The target was an archaeal glycosyltransferase family 4 protein.

Target sequence: MKLLVLTSRYTATRDIISEDFGRQTRLFSALAKRGHTIHFYCADYRKRESRNTTLHGIKVLIRPFGIFSAAGFCSGLVRQLRKEWYDALVATSDPLWGVVGRWAARKAGTRLVYDLHDNYETYATYSLPFMHVLERKAIRDADAITTVSHSLGRKIAPMRKENVFVAENGADMKLFRPLPRERCRKALGLPARAKLIGYMGSIQRSQGIDVLLEAFAGLRKDNPDLLLVIAGRFYGDEEKYLELTQEGVRYLGSLNQGEVVKLINACDAVVVPNRKNAFTEYCFPYKVVEYMACNVPIVATRVGDVALLLSRFKESLCEPDDAEGMAAALKRQLGKGRIPYRKHVRGNTWDAVAGEFEKALAVIGRRGKSGPVKGKGF

Starting minibinder sequence: EGYDNPEFRKFLRYLLEHKTPREIRDSMIFVLQFYPFFFEDDDDLTDEELRSFYSAKRDMLRYLRENFG

All structures and binding outcomes here came from computed predictions, not measurements.

## Candidate 1: Y14Q and E49H

The prediction for the binder replacements Y14Q and E49H placed this candidate below the starting design. In helix 1, Y14 had rested against target S127, which glutamine hardly reached. In helix 3, histidine traded E49's salt bridge with target K137 for contact with target V133. Either loss could have mattered, and neither replacement was kept.

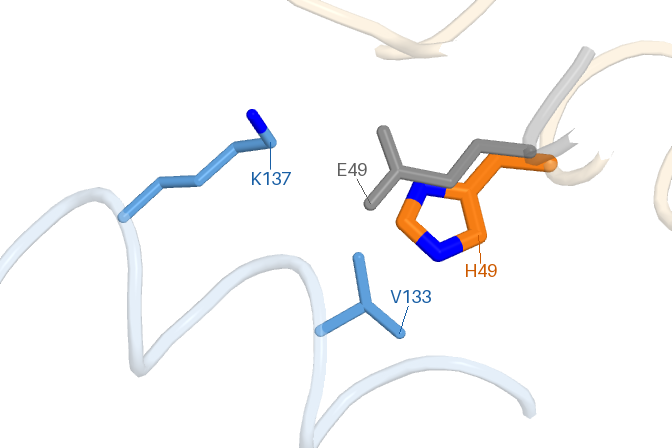
E49H beside target V133 and K137, with the old side chain gray, the new one orange and target residues blue. In every panel, a dashed line is a polar contact in that particular model; only those that persist from model to model count as bonds in the text.

## Candidate 2: E7S

The E7S variant was predicted to lose affinity relative to the start. E7, in helix 1, had hydrogen-bonded to target H132 and the backbone of target F130. Serine still touched F130 but made neither bond, probably because it was too short. Binder F38 also lost contact with target L134.

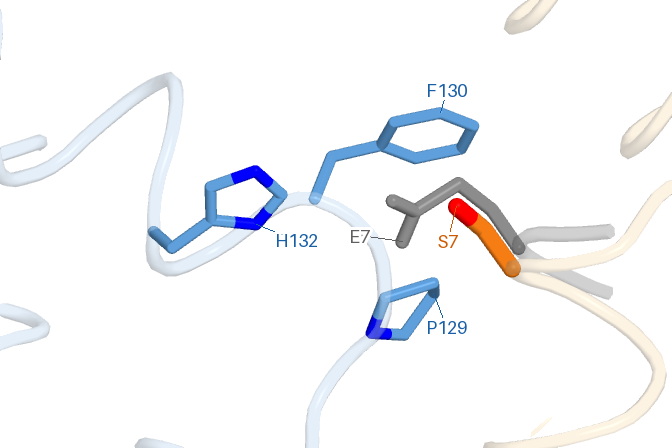
E7S beside target P129, F130 and H132.

## Candidate 3: F53H

Weaker binding than the start was computed for F53H. The phenylalanine in helix 3 had lain against target F130, whereas histidine only grazed it. A smaller, more polar ring may have suited these hydrophobic surroundings less well.

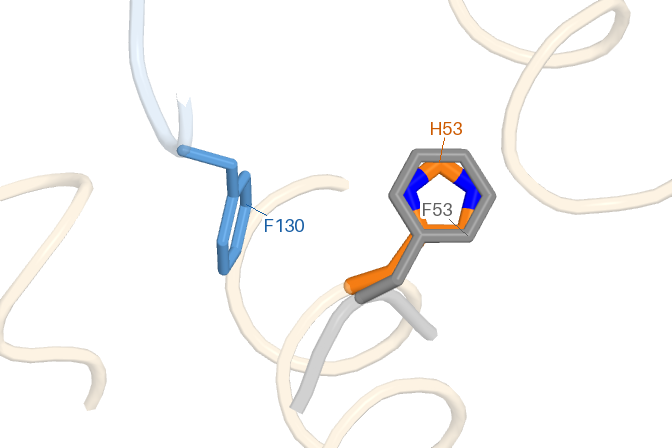
F53H beside target F130.

## Candidate 4: E7W

With E7W, the binder was predicted to bind far more weakly than the start, which remained the best design so far. Tryptophan lay against target F130 and H132 but lost both of glutamate's hydrogen bonds, and binder F30 lost contact with target L128. Together with E7S, this suggested that position 7 depended on polar bonds for which bulk was no substitute.

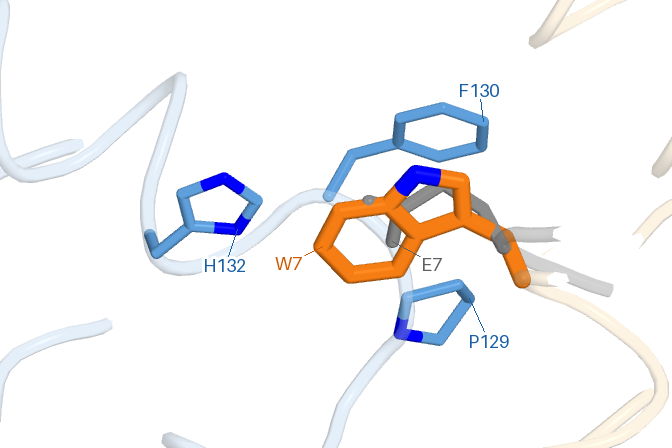
E7W beside target P129, F130 and H132.

## Candidate 5: F30I and F53Y

Compared with the start, the binder carrying F30I and F53Y showed a predicted gain in affinity. In helix 2, F30 had touched target F65, A70 and L128; isoleucine instead followed the target loop at F65, G66 and I67. Nearby, binder Q33 gained hydrogen bonds to the backbone of target I67 and A70, perhaps because a smaller neighbour let the helix settle.

Y53 made little contact with target F130, while binder Y35 and L45 lost their packing against target F130 and K137, respectively. The gains lay near position 30, but neither replacement was tested alone. Both were carried forward.

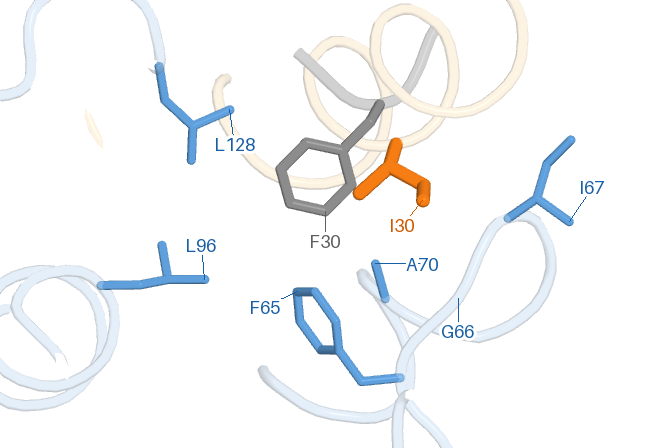
F30I among target F65, G66, I67, A70, L96 and L128.

## Candidate 6: L45V

Against the best design so far, L45V was predicted to bind better, and it was kept. Both leucine and valine at this loop position only brushed target K137, so their own contacts did not explain the gain. Binder D41 acquired a backbone hydrogen bond with target W103, hinting at an indirect effect on the loop's shape.

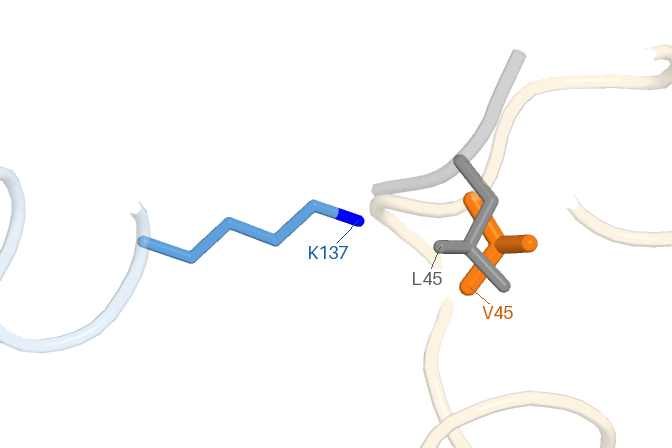
L45V beside target K137.

## Candidate 7: F11V and F38V

Modelling placed F11V with F38V far below the best design so far. In helix 1, position 11 kept target P129 but lost L128. In helix 2, position 38 kept target V99, W103 and L134 but lost V100. Binder F34 also lost target F65 and A70. Valine probably filled these hydrophobic patches less fully, though the cost could not be assigned to either replacement.

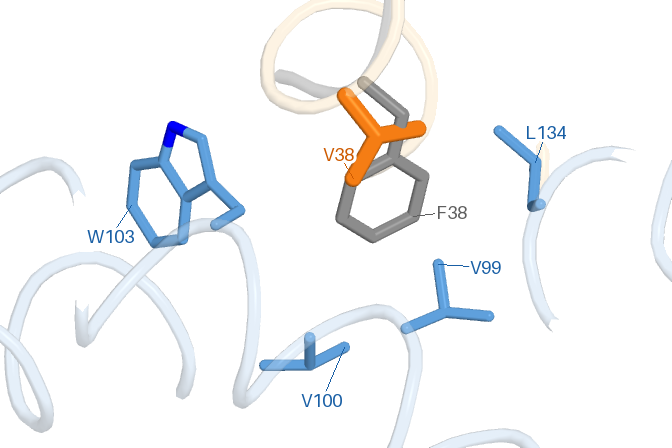
F38V among target V99, V100, W103 and L134.

## Candidate 8: F11W and I29N

The variant with F11W and I29N was expected to keep about the affinity of the best design so far, and was not adopted. Tryptophan covered target L128 and P129 as phenylalanine had, suggesting room for a larger ring. In helix 2, asparagine gave up most of I29's contact with target I67. The effects may have been small or may have cancelled.

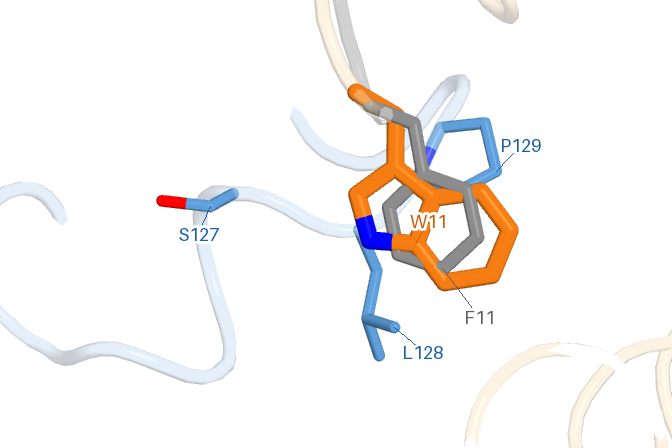
F11W beside target S127, L128 and P129.

## Candidate 9: E1S and F34V

Tighter binding was computed for E1S with F34V, making this the best design so far. Neither residue at the binder's N-terminus touched the target consistently. In helix 2, valine retained F34's contacts with target F65, A70 and C74 but not L96 or V100. Meanwhile, binder I30 reached target A70, and binder D41 settled against target K107. The smaller side chain may have seated the helix better, although a contribution from E1S could not be excluded.

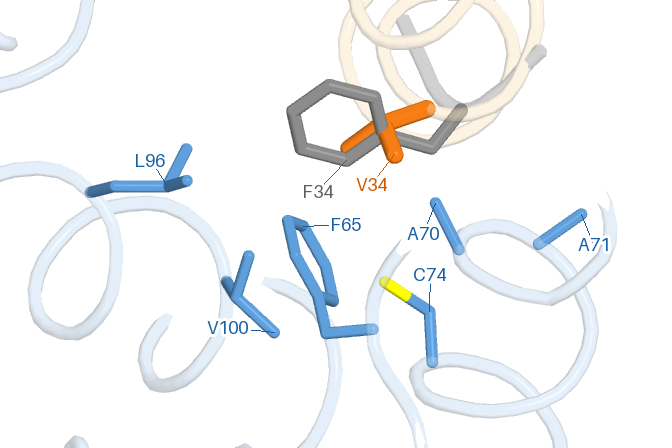
F34V among target F65, A70, A71, C74, L96 and V100.

## Candidate 10: Q33I and A56P

With Q33I and A56P, the binder was predicted to bind far more weakly than the best design so far. No reliable bound arrangement emerged, so only the old contacts offered clues. Q33 had hydrogen-bonded to the backbone of target I67, A70 and A71, which an isoleucine side chain cannot do. A56 had touched target F130 from helix 3, which proline could distort. Either change might have sufficed.

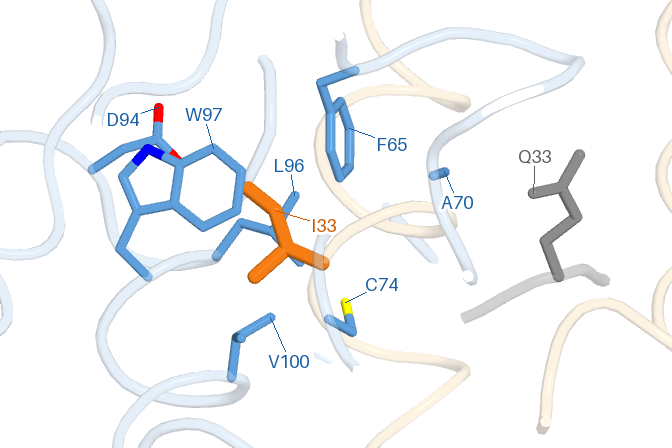
Q33I laid onto the earlier design's pose, near target F65, A70, C74, L96 and V100.

## Candidate 11: Y14W and Y35Q

Compared with the best design so far, the binder carrying Y14W and Y35Q showed essentially no change in predicted affinity. Tryptophan kept contact with target S127, added a hydrogen bond to it and reached target A124. In helix 2, glutamine preserved Y35's hydrogen bond to the backbone of target P129 but lost the packing against P129 and L134. Gain and loss may have balanced, and neither replacement was kept.

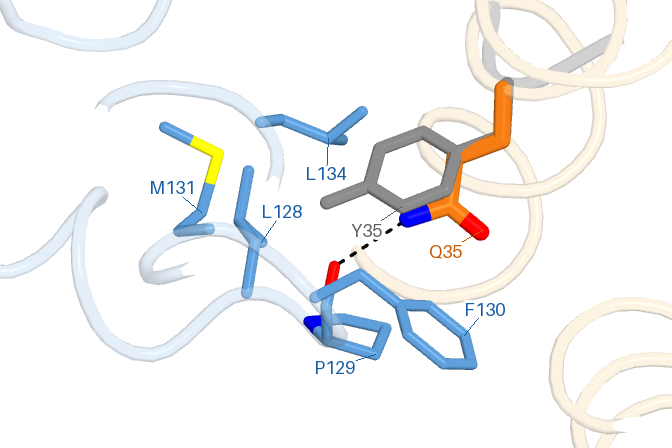
Y35Q among target L128, P129, F130, M131 and L134.

## Candidate 12: V45I

Against the best design so far, V45I was predicted to bind about equally well, so valine stayed. Isoleucine likewise scarcely reached target K137. Binder F38 gained contact with target L96, possibly offsetting the loss of the backbone hydrogen bond between binder D41 and target W103.

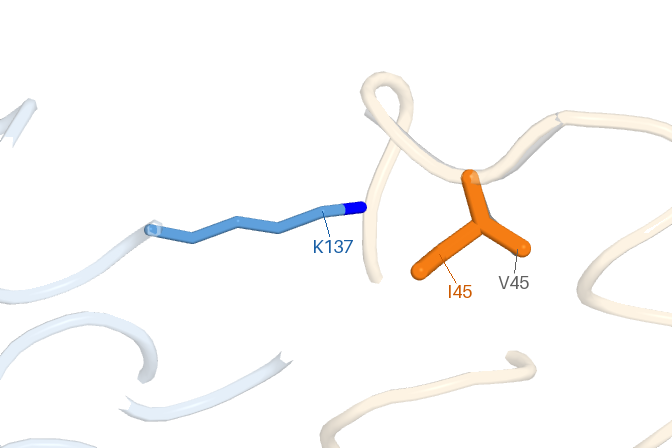
V45I beside target K137.

## Candidate 13: V45M and E49L

The prediction put V45M with E49L roughly level with the best design so far, which was retained. Leucine exchanged E49's salt bridge with target K137 for hydrophobic contact with target F130 and V133. Methionine reached K137 more fully than valine, and binder D44 formed a salt bridge with that lysine, perhaps compensating for the missing glutamate.

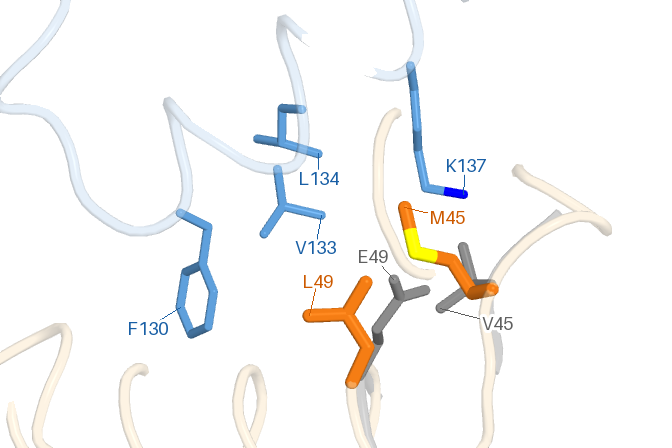
E49L and V45M beside target F130, V133, L134 and K137.

## Candidate 14: F11W and Q33N

The variant with F11W and Q33N was expected to roughly match the affinity of the best design so far, and was set aside. Tryptophan again covered target L128 and P129. The shorter asparagine kept Q33's hydrogen bond to the backbone of target I67 but lost the bonds and packing at A70 and A71. Part of that network apparently sufficed, at least alongside W11.

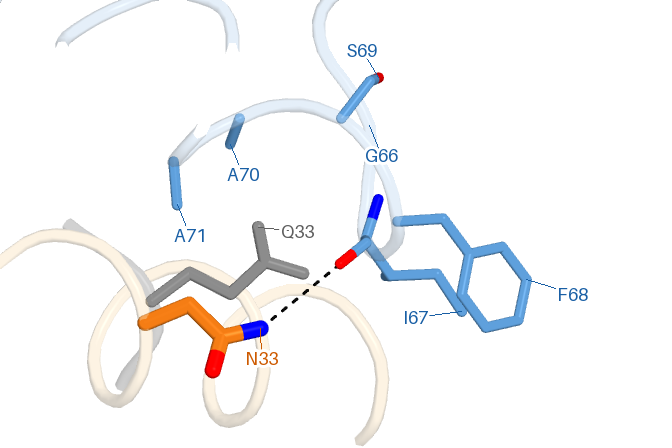
Q33N beside target residues G66 through A71.

## Candidate 15: I29M

Essentially unaltered binding was computed for I29M relative to the best design so far, and isoleucine stayed. Both side chains rested against target I67, suggesting that this contact accepted either a branched or an unbranched hydrophobic partner.

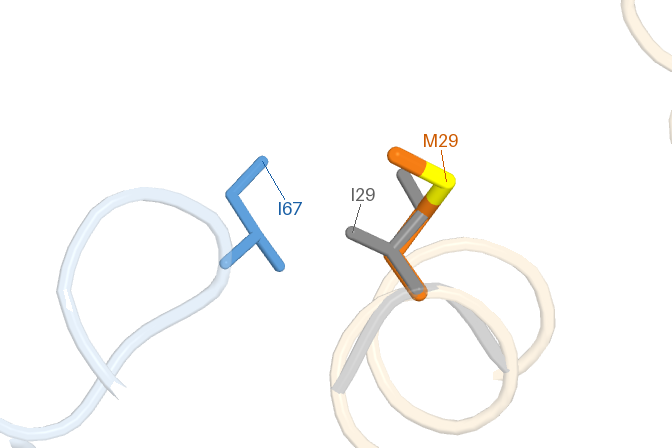
I29M beside target I67.

## What the target wanted from a binder

Candidate 9 was the best design overall, carrying E1S, F30I, F34V, L45V and F53Y. It was predicted to bind far better than the start, with a confidently modelled interface.

Final sequence: SGYDNPEFRKFLRYLLEHKTPREIRDSMIIVLQVYPFFFEDDDDVTDEELRSYYSAKRDMLRYLRENFG

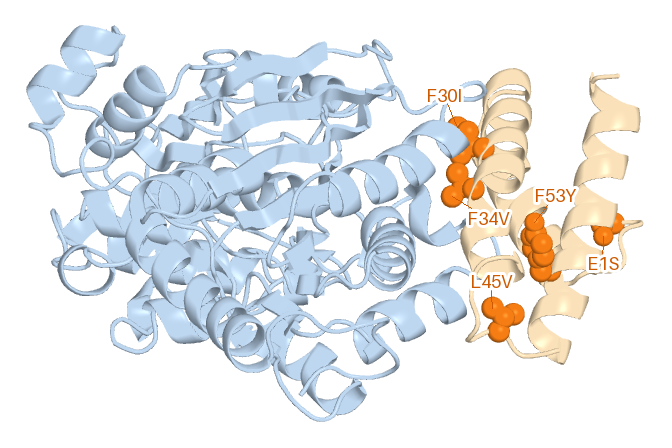
The whole final complex, with the target pale blue, the binder pale orange and side chains that differ from the start as orange spheres.

The predictions favored a hydrophobic helix 2 with side chains sized to each patch. The smaller I30 and V34 faced target F65 and A70, though each arrived with another replacement. Aromatic residues appeared to suit position 38, against target V99, V100 and W103, and position 11 in helix 1, against target L128 and P129.

They also favored polar side chains that reached the target's backbone: glutamate at position 7 for F130, and an amide at 33 for I67. Valine did well at 45, with isoleucine comparable. The binder's acidic loop, D41 to D44, paired with target R102, R106, K107 and R140, but was never varied.

The predictions argued against serine or tryptophan at position 7, histidine at 53, and Y14Q combined with E49H. Among paired replacements, they argued most strongly against shrinking both F11 and F38 to valine, and against removing the amide at 33 while placing proline in helix 3.